# Fitting a minibinder to a surface of mixed charges and rings

The site in question, on the asymmetrical bis(5'-nucleosyl)-tetraphosphatase from Clostridium, mixes acids and bases with tyrosines, prolines and aliphatic side chains. A binder has to cover the greasy parts while leaving nearby charges with either a partner or access to water.

Target sequence: MQYEKSCGAVVFINNNSEPQFLIIQQNINTYWGYPKGHIIDGENEEETALREVKEETGLIVQLLSGFKYRIEYKPRPDITKEVIFFLGETKDKDVVIDKTEVQSYQWVNFEDGIQKVTHDVSKELLKEAYKYIKSK

Starting binder, 91 residues: SERMKADYEEEGDSVLFRLEIENIPKDDKAMLKGIEELRKIKEKYDVEVKKFKLEETKKGNLKFVMKVKTKDEEAKEKFYDVMEKMYELMI

Computed backbone of the complex, before any changes:
């Protein structure tokens, strides 16, 4: 029985009119999504998310309390995998990607983000993030 | 948008692997590499192939369907490994 956990965040920046979200594109594919990576020994979920965001994008973010989006799946009978996404605010749009893992990034408003992120789970996550930001 | 359904059914000493991927962009090199790896497994090992098809849809994307059965333990492990990697591309 194997269990694996990854953590990441939807990163946003507030401006006077509407939030903008960071989406990234991995080196090995054309998919647009969010920074994430495996938890390592000694980290909790939030620490993992902050480290992965900083490693992949160079950004330091503040995670919003109360937002946590959990994906769980079993890619084979003896393995359970979990991905946890937080919601992180940055005040700095200056991204420095880790070119060993990430080929491109883009700041998008909500509508453009929904169109551009590749997979249904990424679209649903963005909807929940937007809804949460607007509820504050 | 690209959708993947995967399913496994154990029956005696065999496993039936089912995989369907819809709306694959033609330039999705990582997904197409996974499909090629699955093809190599079915050709190298003792695998009963019920369906294995990659076809172009009217919208210009690709659709892949696989339904294969094997009792070969090495083949089972390789199918699990490749399908796991392919699923992770979707997340």
């Amino acid at each position: 029985m194997q269990y694996e956990k990854s953590c990441g965040a939807v990163v946003f920046i507030n401006n006077n009119s509407e939030p903008q979200f960071l989406i990234i594109q991995q080196n090995i594919n054309t998919y647009w999504g969010y920074p994430k990576g495996h938890i390592i020994d000694g980290e909790n979920e939030e620490e993992t998310a902050l480290r992965e965001v900083k490693e992949e994008t160079g950004l330091i973010v503040q995670l919003l309390s109360g937002f946590k989006y959990r994906i769980e799946y079993k890619p084979r009978p003896d393995i359970t995998k979990e991905v946890i996404f937080f919601l992180g605010e940055t005040k700095d749009k200056d991204v420095v990607i880790d070119k060993t893992e990430v080929q491109s990034y883009q700041w998008v408003n909500f509508e453009d983000g929904i169109q551009k992120v590749t997979h249904d789970v990424s679209k649903e996550l963005l909807k929940e993030a937007y809804k949460y930001i607007k509820s504050k | 948008s690209e959708r993947m359904k995967a399913d496994y059914e154990e029956e005696g000493d065999s496993v039936l692997f089912r995989l369907e991927i819809e709306n694959i962009p033609k330039d999705d090199k990582a997904m197409l590499k996974g499909i090629e790896e699955l093809r190599k497994i079915k050709e190298k090992y003792d695998v009963e192939v019920k369906k294995f098809k990659l076809e172009e849809t009217k919208k210009g994307n690709l659709k892949f369907v696989m339904k294969v059965k094997t009792k070969d333990e090495e083949a089972k492990e390789k199918f699990y490994d490749v399908m796991e990697k392919m699923y992770e591309l979707m997340i």

Every structure and outcome here is computed, and none has been measured. Each round edits the baseline, the best design so far, and edits always refer to binder residues.

## Helix 2 against target Y73 and K81

Round 1 makes E88H, replacing a glutamate that lies against target Y73 and forms a salt bridge with target K81. If the binder takes on this edit, its engagement is predicted to be impaired. No reliable pose emerges, plausibly because a mostly neutral histidine cannot replace the charge pair.

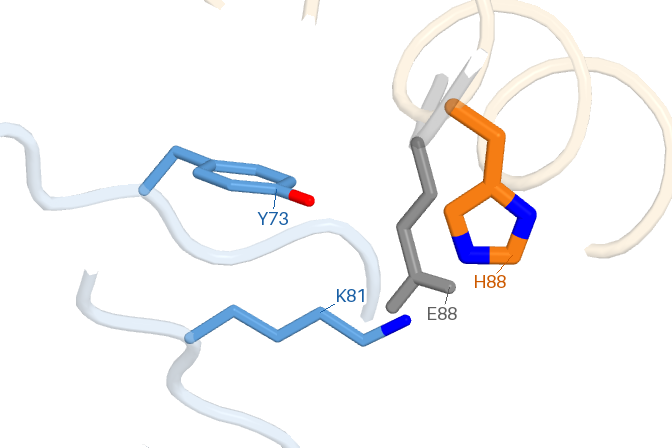
E88H beside target Y73 and K81, with the old side chain gray, the new one orange and target residues blue. These views use one predicted model apiece and draw its polar contacts as dashes; the description keeps to bonds found in a majority of the models.

Round 2 tries Y80S+Y87I, on tyrosines that cover target R76 and P77, and target Y73, respectively. Relative to the baseline, predicted binding is about unchanged, and the pair is not kept. S80 still touches target R76, I87 spans target Y73 and P75, and binder Y8 and E84 gain contacts that may offset the missing rings.

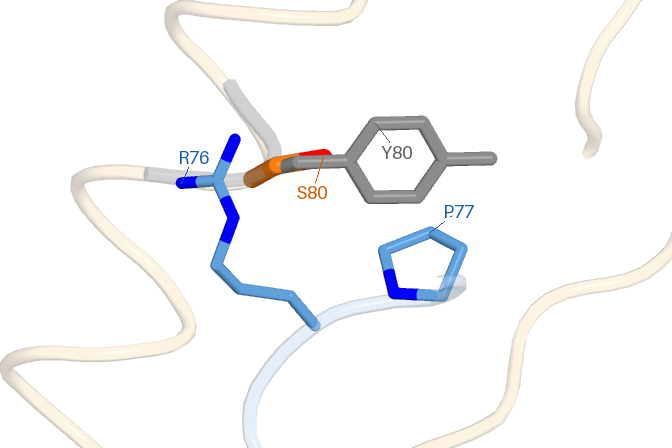
Y80S with target R76 and P77.

Round 3 makes E84R, where the glutamate rests on target P75 and pairs with target K81. The predicted outcome is a large improvement, making this the baseline. The arginine keeps the proline contact and forms a salt bridge with target E4, while binder E88 and I91 gain hydrogen bonds. These gains apparently outweigh having a positive charge near target K81.

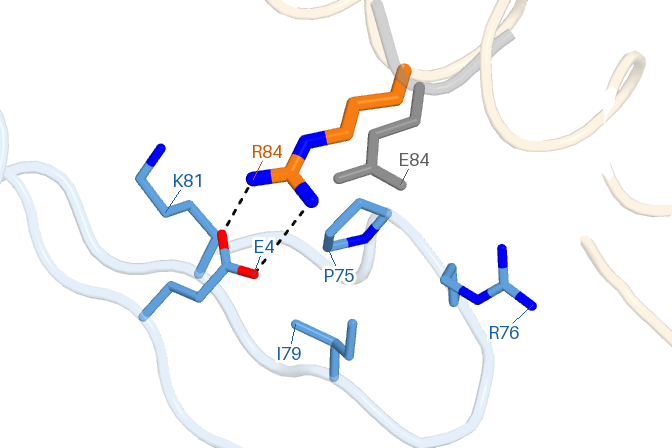
E84R with target E4, P75, R76, I79 and K81.

## The N-terminal region and the target's loops

Round 4 tries Y8H on strand 1, where the tyrosine touches target P75 and P77 and hydrogen-bonds to the P75 backbone. With this edit, engagement is expected to be enhanced, and it carries forward. The histidine bonds to the backbone of target K74 and lies against R76 and P77, suggesting that a smaller polar ring fits this loop better.

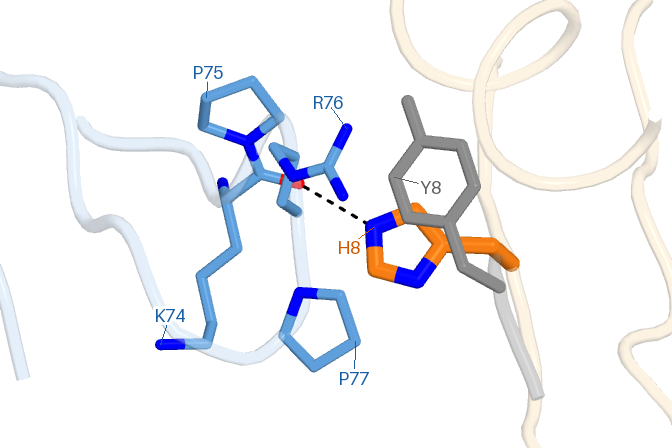
Y8H with target K74, P75, R76 and P77.

Round 5 brings E2Y+A30V. Binder E2 hydrogen-bonds to target H119, while A30, in helix 1, only grazes target Y31. Modelled binding improves, and both edits join the baseline. Y2 covers target T118 and H119 and makes a backbone-to-backbone hydrogen bond with D120, while V30 meets target N29. Either patch of added packing could be responsible.

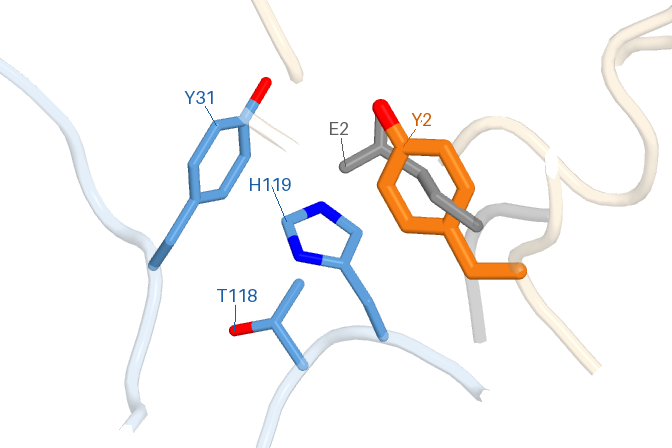
E2Y with target Y31, T118 and H119.

Round 6 tries H8R+E10K, replacing the histidine bonded to target K74 and a glutamate resting on target P77. The computed outcome is a large loss, and neither edit stays. The binder cannot be placed with confidence. Two new positive charges near target R76 may be repelled, though their effects cannot be separated.

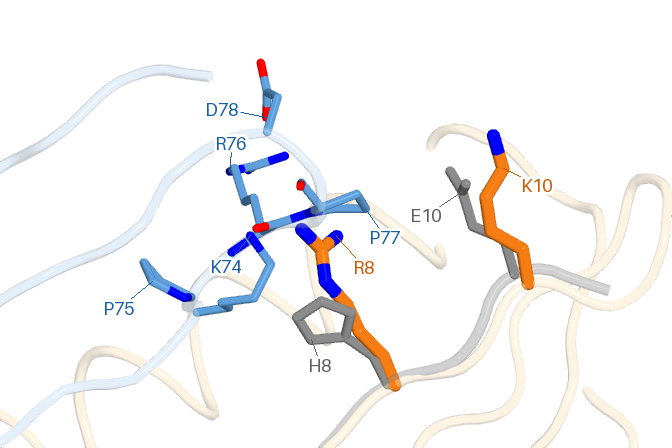
H8R+E10K laid onto the earlier design's pose, with target K74 through D78.

Round 7 changes that same glutamate on target P77 alone, with E10Y. If the binder takes this on, engagement is predicted to be badly impaired. The tyrosine still touches the proline, so contacts do not explain the drop. Losing a negative charge near a basic loop might.

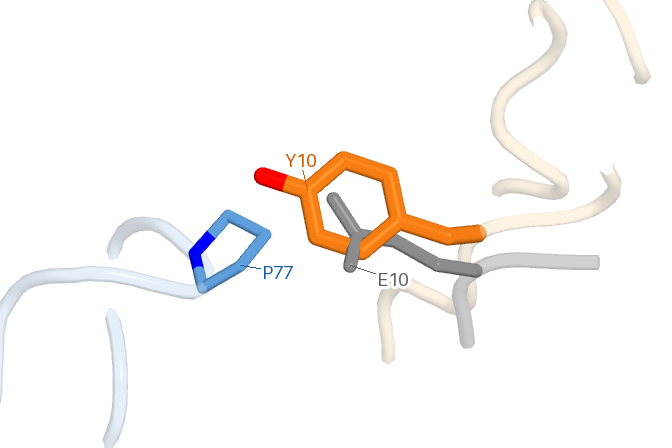
E10Y with target P77.

## Around target R76, Y73 and Y31

Round 8 makes E77Q in helix 2, where the glutamate forms a salt bridge with target R76. Against the baseline, predicted binding deteriorates sharply, leaving no trustworthy pose. Glutamine has nearly the same shape, which points to charge as the important property.

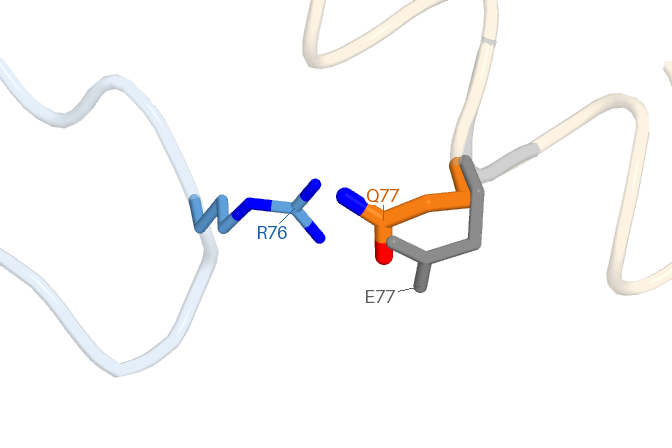
E77Q laid onto the earlier design's pose, with target R76.

Round 9 tries Y87F, removing the hydroxyl from a ring that leans on target Y73. The modelled result is a large loss. Phenylalanine keeps the contact, so the cause is unclear. The hydroxyl is not simply indispensable, since isoleucine is tolerated here alongside Y80S in round 2.

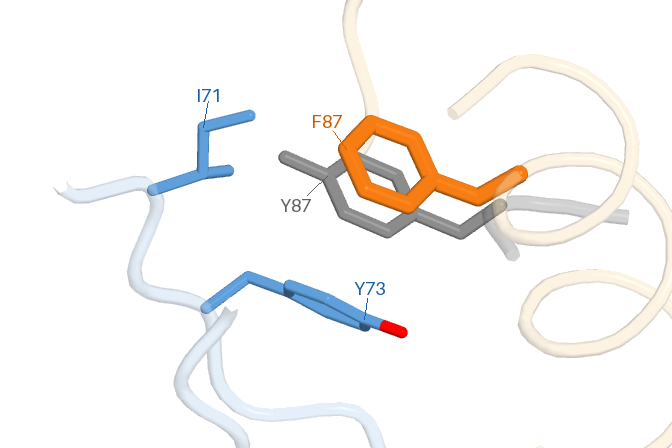
Y87F with target I71 and Y73.

Round 10 makes D28M, at a loop aspartate that touches and hydrogen-bonds to target Y31. With methionine there, engagement is expected to be much weaker. The pose becomes uncertain, perhaps because a greasy side chain cannot stand in for a strong hydrogen-bond acceptor.

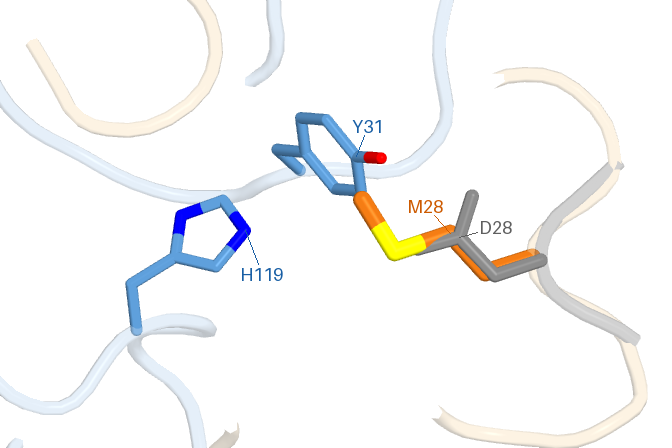
D28M laid onto the earlier design's pose, with target Y31 and H119.

## The two ends of the binder

Round 11 pairs Y2F+E10Q, changing the ring on target T118 and H119 and the acid on target P77. Predicted binding falls below the baseline. F2 keeps its predecessor's contacts and adds target Y31, whereas Q10 has no lasting contact. That casts suspicion on E10Q without isolating it.

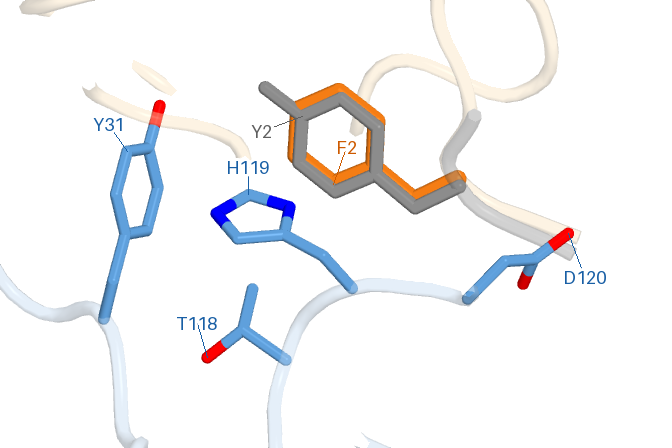
Y2F with target Y31, T118, H119 and D120.

Round 12 tries L89W+I91D. Binder L89 touches target Y31, while I91 nestles among target I71, Y73, V83 and V121. The predicted outcome is a large loss. In a shifted pose, W89 reaches target K36, F85, H119 and S122, and D91 pairs with K36 and bonds to target H38. Binder Y2 and D28 lose their hydrogen bonds, and the new contacts probably cannot repay both that and the vacated hydrophobic patch.

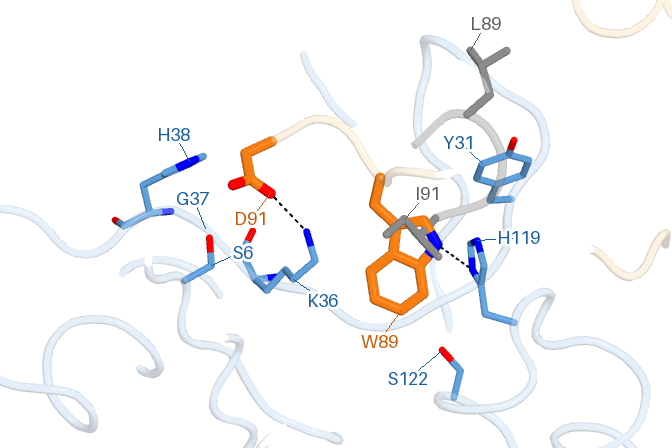
L89W+I91D with the old binder laid onto the new pose, showing target S6, Y31, K36, G37, H38, H119 and S122.

## Around target P77, D120 and E4

Round 13 makes Y80W, enlarging the ring that covers target R76 and P77. If the binder adopts it, engagement is predicted to suffer greatly. Tryptophan touches the same residues, but binder D81 loses its salt bridge to R76. The extra bulk may disturb that pairing, a problem the small serine of round 2 would not pose.

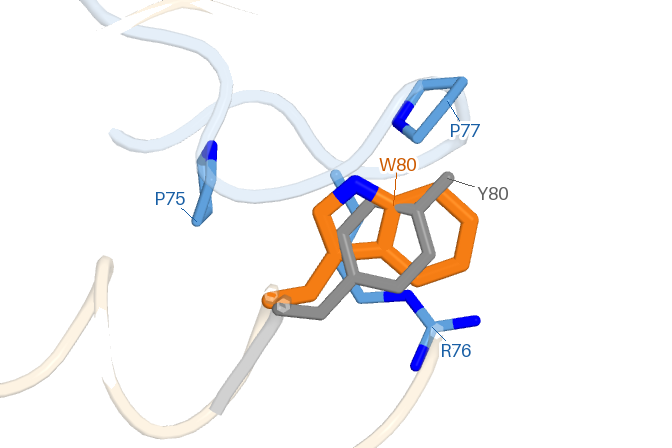
Y80W with target P75, R76 and P77.

Round 14 tries R3D, reversing the charge of a strand 1 residue that lies against target D120. Computed binding deteriorates steeply. Two acids now sit close together, and their repulsion may explain why binder Y2 also loses its backbone hydrogen bond to D120.

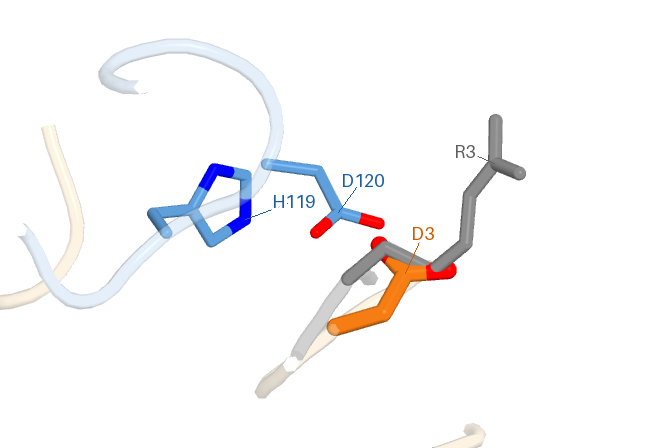
R3D with target H119 and D120.

Round 15 makes R84M, replacing the arginine that pairs with target E4 and sits by target P75 and K81. The modelled outcome is a loss. Methionine touches P75 and K81 without repulsion but forms no salt bridge, supporting the idea that reaching E4 is what favors arginine.

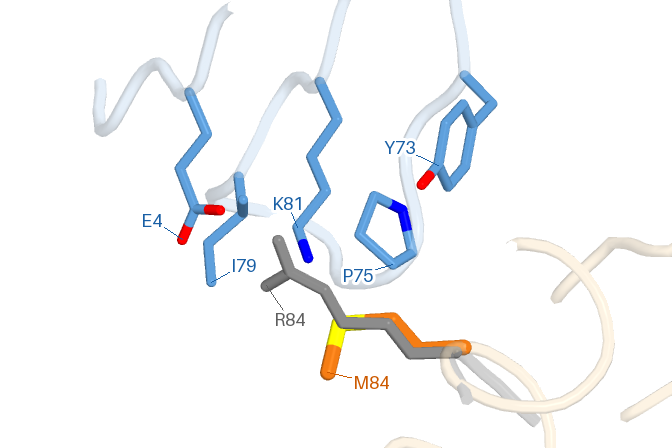
R84M with target E4, Y73, P75, I79 and K81.

Round 16 tries E10D, shortening the acid that rests on target P77. With this edit, engagement is expected to be roughly preserved, and the baseline stays. Aspartate hardly reaches the proline, so, taken with E10Y, charge seems to matter more here than packing.

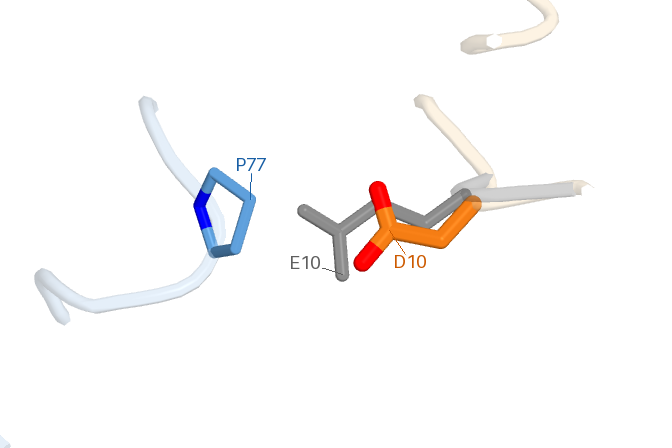
E10D with target P77.

## Beside target H119

Round 17 combines Y2E+K69S. Binder Y2 covers target T118 and H119, while K69, on strand 4, has no persistent target contact. Relative to the baseline, predicted binding weakens. E2 bonds to H119 and keeps the backbone link to target D120 but loses T118, and S69 stays out of contact. The missing ring is the likelier cause, though K69S may contribute.

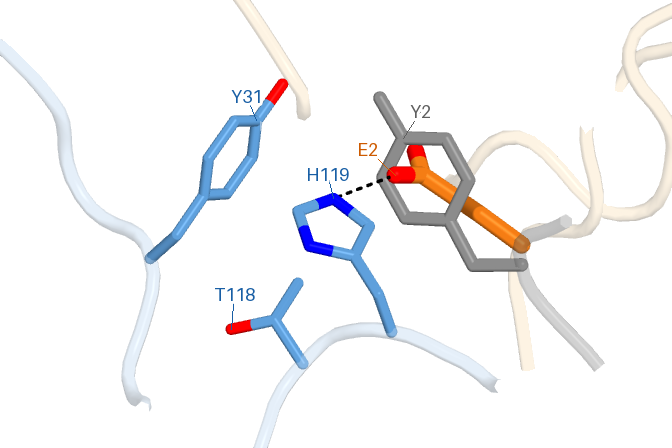
Y2E with target Y31, T118 and H119.

Round 18 makes M31Y in helix 1, where the methionine just brushes the target's own Y31. The computed result is a loss. The binder's new tyrosine touches target Y31 and hydrogen-bonds to target H119, but binder V30 leaves target N29. The ring may win its contacts at the expense of its neighbor's fit.

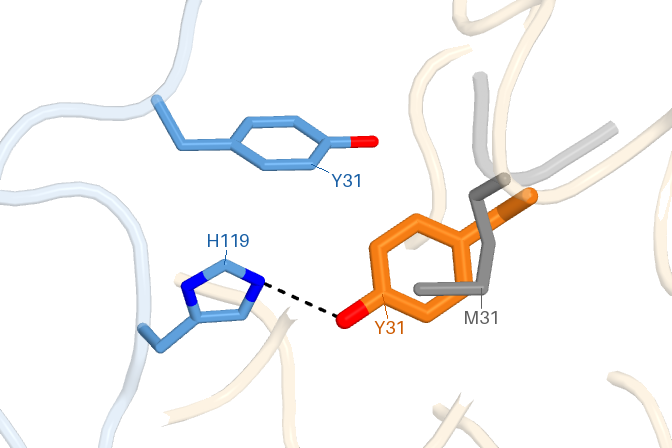
M31Y with target Y31 and H119.

## The whole interface

The best design carries E2Y+Y8H+A30V+E84R and is predicted to bind far better than the start.

Its sequence: SYRMKADHEEEGDSVLFRLEIENIPKDDKVMLKGIEELRKIKEKYDVEVKKFKLEETKKGNLKFVMKVKTKDEEAKEKFYDVMRKMYELMI

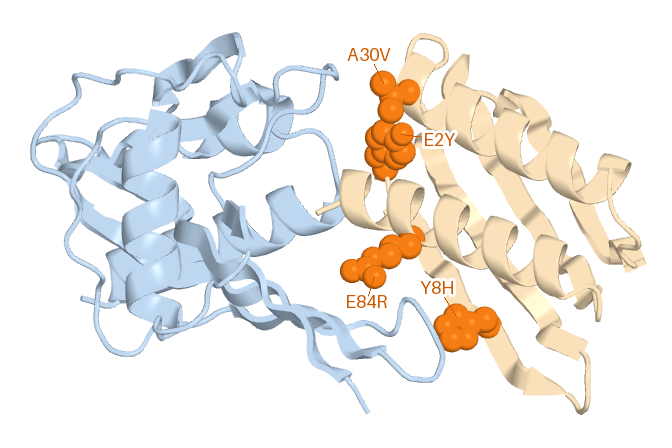
The final complex, with the target pale blue, the binder pale orange and side chains that differ from the start as orange spheres.

The predictions favor a binder that matches charge locally. That means acids at binder positions 77 and 81 for target R76, at 88 for target K81, and at 10, where either length serves. Arginine is preferred at 84, reaching target E4, and at 3, beside target D120.

They also favor a tyrosine at binder position 2 over target T118 and H119, a histidine at 8 against the target's proline loop, and a hydrogen-bonding aspartate at 28 for target Y31. Binder Y80, Y87, L89 and I91 supply much of the packing, although the two tyrosines can be traded together for serine and isoleucine.

The changes to avoid are neutralizing the acids at 10, 28, 77 or 88, placing an acid at 3, enlarging 31 or 80, putting phenylalanine at 87, and combining bulk with charge at the C-terminal end. In these models, extra contacts do not guarantee a better design when existing ones are displaced.